The binder covered a largely helical face of a bacterial plasmid stabilization protein, together with the edge of a strand near the target's N terminus. This surface mixed exposed hydrophobic side chains, including a tryptophan, with several glutamates.

Target sequence: MKHIIVHSEAELELWQAVEYYEAKRVGLGLNLEQEVSHALADIQEAPDRWPKRSYGTICRLLRRFPYAIYYLEVQDVTWVVAVAHTSRRPYYWRNRMKSNI

Starting antibody Fv: VH: EVQLQQSGTVLARPGTSVKMSCKASGYTSFYPFQHWVKQRPGQGLEWIGSINLVEGETNYKQKFKGKAKLTAVTSASTAYMEVNSLTNEDSAVYYCTRREELFRFQYWGQGTLVTVSA VL: DIQMTQTTSSLSASLGDRVTIGCRASQDASIRLNWYQQKPDGAVRLLIYYASNLQSGVPSRFSGSGSGTHFSLTISNLEQEDIGTYFCHQGRPEKPTFGSGTKLEIK

Co-folded model of the target and the binder:
Amino acid sequence: MKHIIVHSEAELELWQAVEYYEAKRVGLGLNLEQEVSHALADIQEAPDRWPKRSYGTICRLLRRFPYAIYYLEVQDVTWVVAVAHTSRRPYYWRNRMKSNI
Amino acid sequence: EVQLQQSGTVLARPGTSVKMSCKASGYTSFYPFQHWVKQRPGQGLEWIGSINLVEGETNYKQKFKGKAKLTAVTSASTAYMEVNSLTNEDSAVYYCTRREELFRFQYWGQGTLVTVSA
Amino acid sequence: DIQMTQTTSSLSASLGDRVTIGCRASQDASIRLNWYQQKPDGAVRLLIYYASNLQSGVPSRFSGSGSGTHFSLTISNLEQEDIGTYFCHQGRPEKPTFGSGTKLEIK
């Protein structure tokens, strides 16, 4: 359907989270990566299934980790702007929405 | 299955430029970066840089800034790398590669051999 | 930047041997540490990711171990098709780096 594009700073957040959990226990970072990949595939299939938030974004909470995926539908793509720890300030990723997309 | 098809061997003279291509098929990754890697004869692999095929953002290893230029035609699923001001040091095989997941390159092109000689 | 060091540049072994190739990172690289095989014709494929996970389609005679800054790739029951050059790699998204490679030859 629509192509999913992960913002480079969202990818960096995921990378840092994966490293953090892998340092806690071998394989835990891989579990996080797999859950995110599964969630992105689900979002691609049905992007409107999850709760809407401010600025036109949609939020999907991960099941096993305290992270949420924030994304929005922009023209022909699903734009993932953040892989955010749930305790971070709301909308800290707001400036990422100023993209050339 | 994802396949990366690279352009053919190039024979070039010092001081000129070469532009090579990498065409992707079957690609479905969420991380739209096309990476490029250099390998001189008998040497190891050296990362050159990457281009975001959607945003156009480029990231270069410092030594390749100004030396390599990455571009893309997203509608053709094709990335390009131009290497300018060629010297013997630029004689190498150049690979394009992509990630499906974080941290690892799962898909590799067959390589483009560039030979620079007077 | 994280430098990847493979001190053994070439290695000769016999069919059926068990071979171990080492890699050292200048900083902790555990989750980012991958191994690639480059065949004599230049073809490159991923073998091991995240230090010890076998990539789908890779024979189980390949295994990876190590953590922190010291890593190794082991090939058990060496076969003729295992001739090639082996590279470790740390996959930091914006600054990936590779080891210099270890060329494996069959006696």

The structures were computed, and the effect of each sequence change was likewise inferred from a prediction of the interface, not from measurement. Binder residues carry the prefix H: (heavy chain) or L: (light chain) and are numbered sequentially along each chain, while target residues have no prefix. Each trial modified, and was compared with, the best design so far, called the template.

## Trial 1

Changing H:phenylalanine 30 to tryptophan and H:glutamate 101 to leucine gave a poorer predicted binder, and the starting design remained the template. In CDR-H1, H:Phe30 had rested against Ile4 and Leu40 while its backbone hydrogen-bonded to that of Val6. The larger tryptophan also reached Ala41 and Gln44, but the backbone bond disappeared. In CDR-H3, leucine removed a negative charge close to Glu33, yet gave up a hydrogen bond to Ser37 and only grazed that residue. The lost hydrogen bonds may have outweighed the added packing, although the two substitutions could not be judged separately.

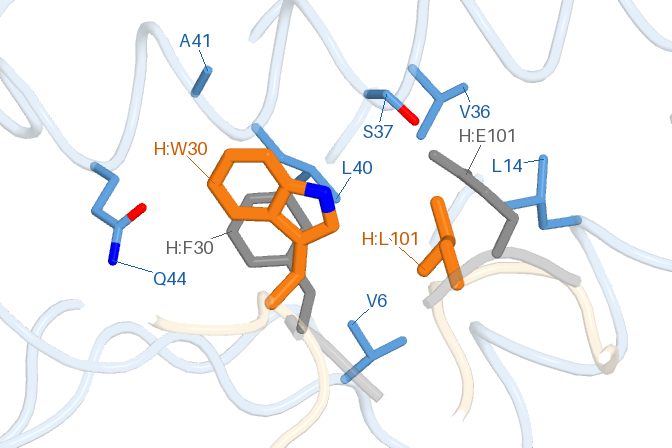
H:Phe30 to tryptophan and H:Glu101 to leucine near Val6, Ser37, Leu40, Ala41 and Gln44, with old side chains in gray, new ones in orange and target residues in blue. The close-ups each come from a single predicted structure, whose polar contacts are dashed; the text follows the consensus of the predictions, so the two can differ.

## Trial 2

The combination of L:tyrosine 50 to arginine and L:arginine 92 to methionine was strongly disfavored by the calculation. In the template, L:Tyr50 of CDR-L2 lay against Leu30 and Glu33 and hydrogen-bonded to the latter, while L:Arg92 of CDR-L3 leaned on Trp15. The variant could not be placed reliably on the target, so its contacts were unknown. Losing an aromatic ring beside Leu30, or a positive charge facing an acidic surface, could each have contributed.

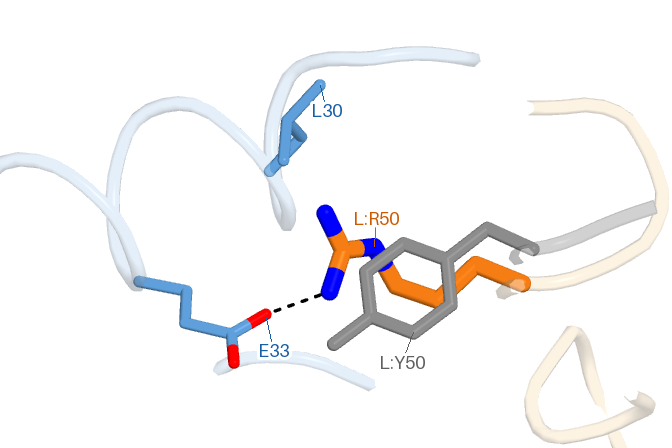
L:Tyr50 to arginine, shown with Leu30 and Glu33.

## Trial 3

H:phenylalanine 103 to proline, together with L:isoleucine 31 to threonine, was predicted to destabilize the complex. H:Phe103 in CDR-H3 had covered Trp15 and Val18, and L:Ile31 in CDR-L1 had touched Val18, Glu19 and Glu22. Both substitutions reduced the nonpolar surface available around Val18, a possible cause, but the modelled arrangement was too uncertain to confirm this. The template was retained.

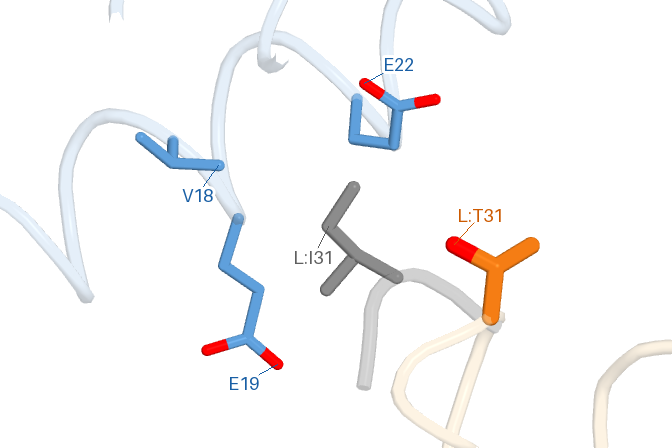
L:Ile31 to threonine, shown with Val18, Glu19 and Glu22.

## Trial 4

Substituting H:phenylalanine 30 to tyrosine and H:phenylalanine 103 to arginine was predicted to be harmless, but offered no gain and was not adopted. Tyrosine preserved the packing on Ile4 and Leu40 and the backbone bond to Val6. Arginine stayed against Trp15 and exchanged the Val18 contact for a salt bridge to Glu19. Elsewhere, H:Arg104 lost its salt bridge to Glu33 and H:Glu101 its hydrogen bond to Ser37, so gains and losses may have roughly cancelled.

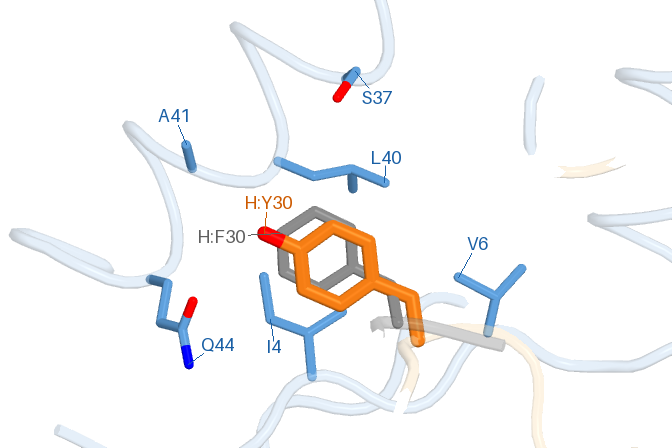
H:Phe30 to tyrosine, shown with Ile4, Val6 and Leu40.

## Trial 5

With L:tyrosine 49 to glutamate and L:arginine 92 to methionine, the design was a much poorer predicted binder. L:Tyr49, a framework residue, had contacted Leu30, and L:Arg92 had contacted Trp15. No dependable binding geometry emerged for the variant. The pair added a negative charge and removed a positive one, which would be expected to suit this glutamate-rich face badly. The methionine was shared with trial 2, making it a suspect, but it was never tested alone.

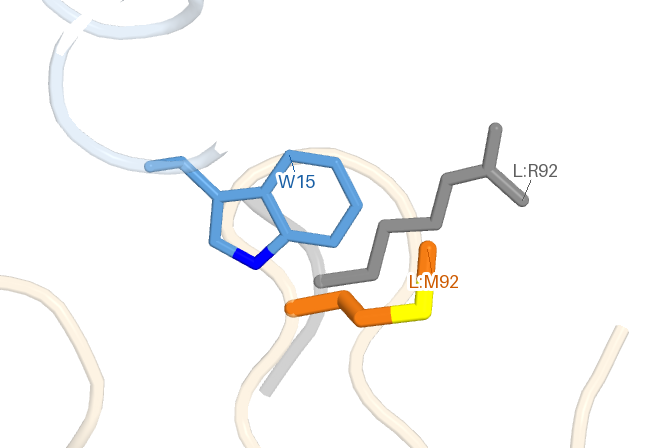
L:Arg92 to methionine, shown with Trp15.

## Trial 6

H:tyrosine 31 to phenylalanine and H:phenylalanine 103 to arginine were jointly predicted to be very harmful. The template's H:Tyr31, in CDR-H1, sat against Val6 and Glu11, and H:Phe103 against Trp15 and Val18. The same arginine had been tolerated in trial 4, which pointed to the missing tyrosine hydroxyl or to this particular pairing. However, that hydroxyl had no identified hydrogen bond to the target and the variant's position was unresolved, so the contacts did not explain the size of the loss.

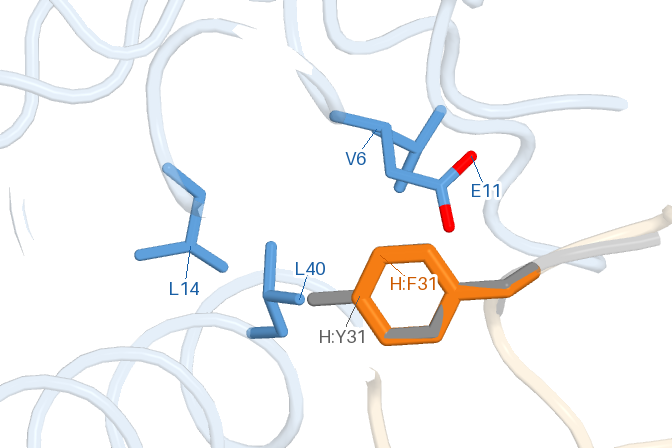
H:Tyr31 to phenylalanine, shown with Val6, Glu11, Leu14 and Leu40.

## Trial 7

Changing L:isoleucine 31 to threonine and L:arginine 32 to leucine gave a much better predicted binder, which became the template. In CDR-L1, threonine replaced the packing of isoleucine with a hydrogen bond to Glu22. Leucine gave up the arginine's salt bridge to Glu19 and instead lay across Trp15, Val18 and Glu19. Nearby, L:Tyr50 gained contact with Val18 and H:Phe103 with Leu14, while H:Tyr31 and H:Leu102 lost contact with Glu11.

An exposed salt bridge often contributes little because water competes for both charges, so covering the hydrophobic patch may have been the better use of this loop. The threonine had also appeared in the disfavored trial 3, showing that it did not guarantee a gain, and the credit here belonged to the pair.

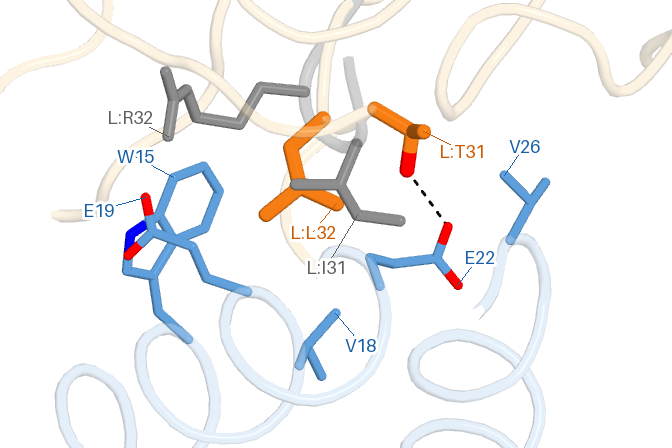
L:Arg32 to leucine and L:Ile31 to threonine, shown with Trp15, Val18, Glu19 and Glu22.

## Trial 8

The calculation disfavored H:tyrosine 31 to phenylalanine combined with L:glycine 91 to serine, and the template was kept. Phenylalanine touched Val6 as tyrosine had, and serine in CDR-L3 made only the same marginal contact with Trp15 as glycine. H:Tyr27 gained contact with His3, and H:Phe103 with Glu11. These changes gave no evident reason for the decline.

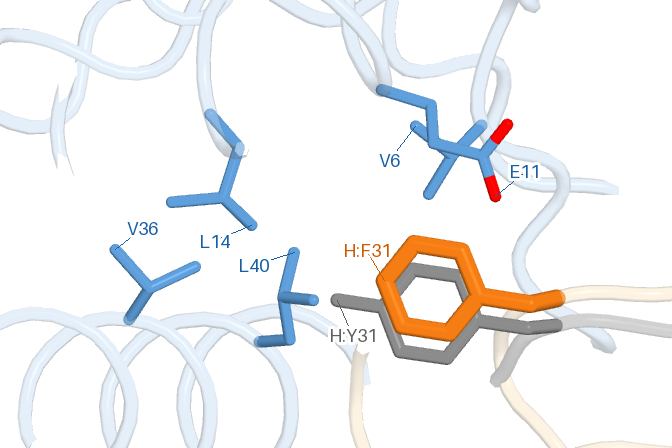
H:Tyr31 to phenylalanine, shown with Val6, Glu11 and Leu14.

## Trial 9

H:phenylalanine 30 to tyrosine and H:phenylalanine 33 to tryptophan were together predicted to stabilize the complex, and both were carried forward. H:Tyr30 kept Ile4 and Leu40, left Ala41, and restored the backbone bond to Val6, which the current template lacked. Also in CDR-H1, H:Phe33 had only brushed Val6 and Glu11, whereas tryptophan, whose ring carries an NH donor, hydrogen-bonded to Glu11. H:Glu55 gained hydrogen bonds to Ser8, including its backbone, although some packing on Leu14, Trp15 and Glu33 was lost elsewhere. A better polar fit around Val6, Ser8 and Glu11 plausibly accounted for the gain, but neither substitution was isolated.

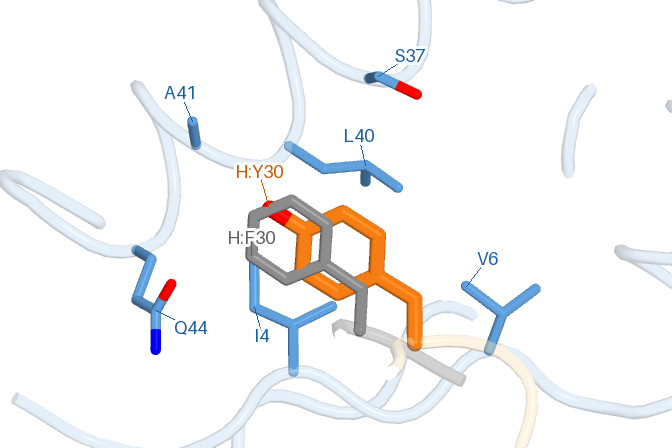
H:Phe30 to tyrosine, shown with Ile4, Val6, Leu40 and Ala41.

## Trial 10

Changing H:tyrosine 31 to phenylalanine and H:phenylalanine 103 to proline was predicted to be essentially neutral, leaving the template in place. H:Phe31 reproduced the tyrosine's contacts with Val6, Glu11 and Leu14. Proline retained Trp15 but did not reach Val18, and new light-chain packing, from L:Leu32 on Trp15 and L:Tyr50 on Glu22 and Gly29, may have compensated. Both substitutions had earlier appeared in disfavored pairs, so their effects seemed to depend on the surrounding sequence.

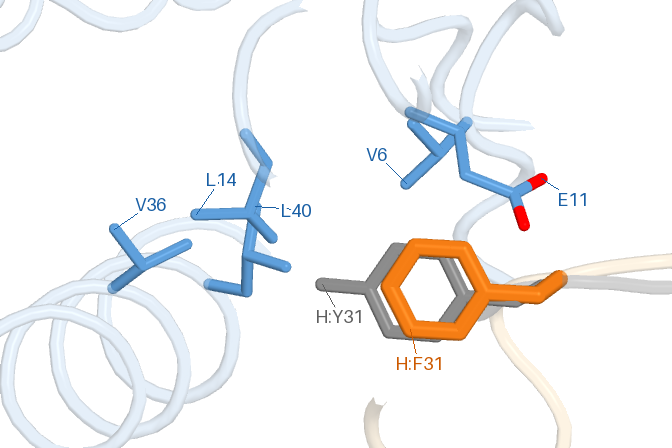
H:Tyr31 to phenylalanine, shown with Val6, Glu11 and Leu14.

## Trial 11

H:glutamate 101 to glycine with L:glycine 91 to leucine was favored by the calculation, and this variant became the template. Glycine made no persistent target contact, giving up the hydrogen bond to Ser37 but removing the like charge beside Glu33. Leucine packed against Trp15 from a position that had contributed no stable contact. H:Phe103 extended to Leu30 and Glu33, while Glu33 lost its salt bridge to H:Arg104 and its hydrogen bond to the H:Leu102 backbone.

Fuller coverage of Trp15 and reduced repulsion were both plausible contributors. Charge removal was evidently no assurance of improvement, since it had also occurred in trial 1.

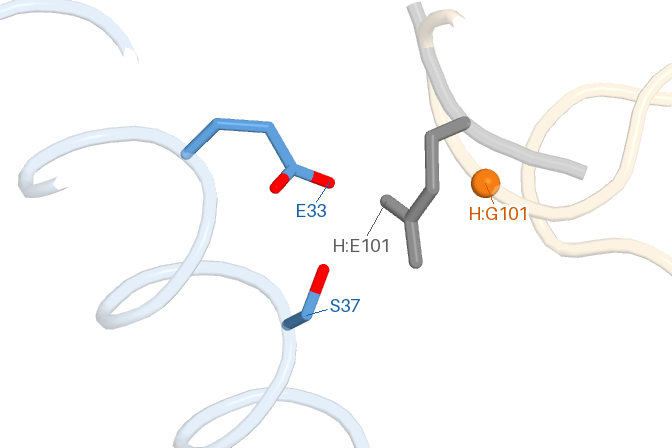
H:Glu101 to glycine, shown with Glu33 and Ser37.

## Trial 12

Substituting H:tyrosine 30 to phenylalanine and H:leucine 102 to tyrosine was predicted to destabilize the complex substantially. H:Phe30 kept the tyrosine's packing and its backbone bond to Val6. In contrast, H:Leu102 of CDR-H3 had nestled among Glu11, Leu14, Trp15 and Glu33, and its replacement touched only Trp15. L:Tyr50 also lost its hydrogen bond to Glu22. The contacts suggested that a long, flat ring fitted the leucine's site poorly, although the accompanying substitution could not be excluded as a cause. The template stood.

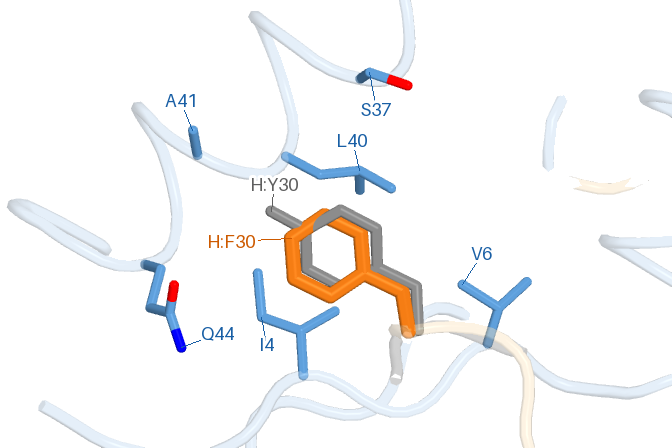
H:Tyr30 to phenylalanine, shown with Ile4, Val6 and Leu40.

## Trial 13

H:arginine 99 to tyrosine and L:proline 93 to serine produced a poorer predicted binder and were not retained. In CDR-H3, the salt bridge from H:Arg99 to Glu11 became a neutral hydrogen bond. In CDR-L3, L:Pro93 had packed against Leu12 and Trp15, whereas serine held no lasting contact. H:Phe103 also withdrew from Val18, Leu30 and Glu33. The polar links from H:Leu102 and H:Arg104 to Glu33 returned, but apparently did not offset the lost charge pairing and hydrophobic coverage.

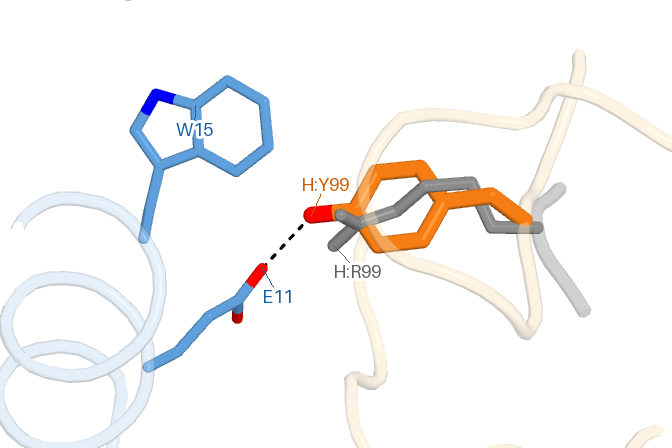
H:Arg99 to tyrosine, shown with Glu11 and Trp15.

## Trial 14

The pair H:glutamate 55 to glutamine and L:tyrosine 50 to phenylalanine was predicted to be harmless without being helpful, so the template was unchanged. In CDR-H2, glutamine kept the packing on His7 and Trp79 and the hydrogen bond to the Ser8 backbone, while trading the other Ser8 bond for one to His7. L:Phe50 still covered Val18, Glu22 and Leu30, but lacked the tyrosine's hydrogen bonds to Glu22 and the Leu30 backbone. Unless opposing effects cancelled, the ring mattered more than its hydroxyl, and H:Glu55 did not need its charge.

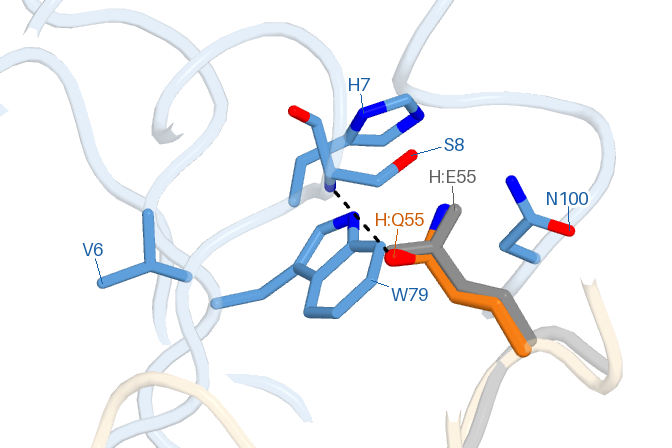
H:Glu55 to glutamine, shown with His7, Ser8 and Trp79.

## Trial 15

H:tyrosine 31 to arginine together with H:leucine 102 to lysine was strongly disfavored by the calculation. Arginine left the tyrosine's site on Val6, Glu11 and Leu14 and only skimmed His3 and Ile4. Lysine retained Glu33 but lost Glu11, Leu14 and Trp15. CDR-H1 also shifted along the target strand, with H:Tyr30 losing its backbone bond to Val6 and H:Ser29 forming one to Ile4. Neither new charge formed a salt bridge, suggesting that these sites called for hydrophobic packing despite the nearby glutamates.

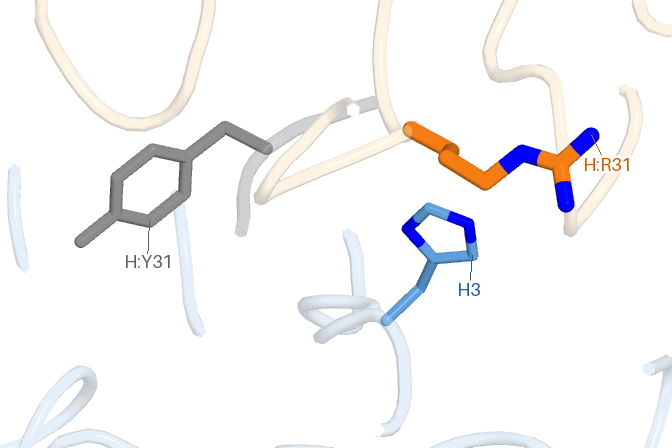
H:Tyr31 to arginine near His3, with the old binder superimposed on the new pose.

## The final design

The best design overall came from trial 11. It combined H:Tyr30, H:Trp33, H:Gly101, L:Thr31, L:Leu32 and L:Leu91, and was a much better predicted binder than the starting design, with a confidently modelled interface.

Final sequence: VH: EVQLQQSGTVLARPGTSVKMSCKASGYTSYYPWQHWVKQRPGQGLEWIGSINLVEGETNYKQKFKGKAKLTAVTSASTAYMEVNSLTNEDSAVYYCTRREGLFRFQYWGQGTLVTVSA VL: DIQMTQTTSSLSASLGDRVTIGCRASQDASTLLNWYQQKPDGAVRLLIYYASNLQSGVPSRFSGSGSGTHFSLTISNLEQEDIGTYFCHQLRPEKPTFGSGTKLEIK

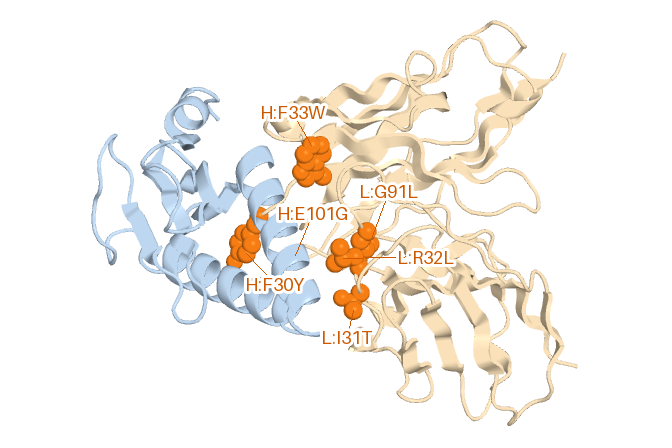
The final complex, with the target in pale blue, the binder in pale orange and side chains that differ from the start as orange spheres.

The predictions favored hydrophobic coverage of Trp15 and its neighbors, supplied by H:Leu102, H:Phe103, L:Leu32, L:Leu91 and L:Pro93, with an aromatic ring at L:50 spanning Val18 and Leu30. At the strand edge, they favored tyrosine at H:30, over Ile4 and Leu40 with its backbone bonded to Val6, and at H:31, over Val6 and Leu14. Polar partners completed the interface: H:Arg99 and H:Trp33 for Glu11, L:Thr31 for Glu22, L:Arg92 for Glu19, and glutamate or glutamine at H:55 for Ser8. Glycine at H:101 avoided a like charge beside Glu33.

Because substitutions came in pairs, the cautions applied to combinations. The predictions disfavored those that put tyrosine or lysine at H:102, tryptophan at H:30 or arginine at H:31, introduced charge at L:49 or L:50, or replaced H:Arg99, L:Arg92 or L:Pro93. On this acidic target, they favored keeping positive charges that paired with a glutamate at the patch's rim, and keeping the side chains over the patch itself largely nonpolar.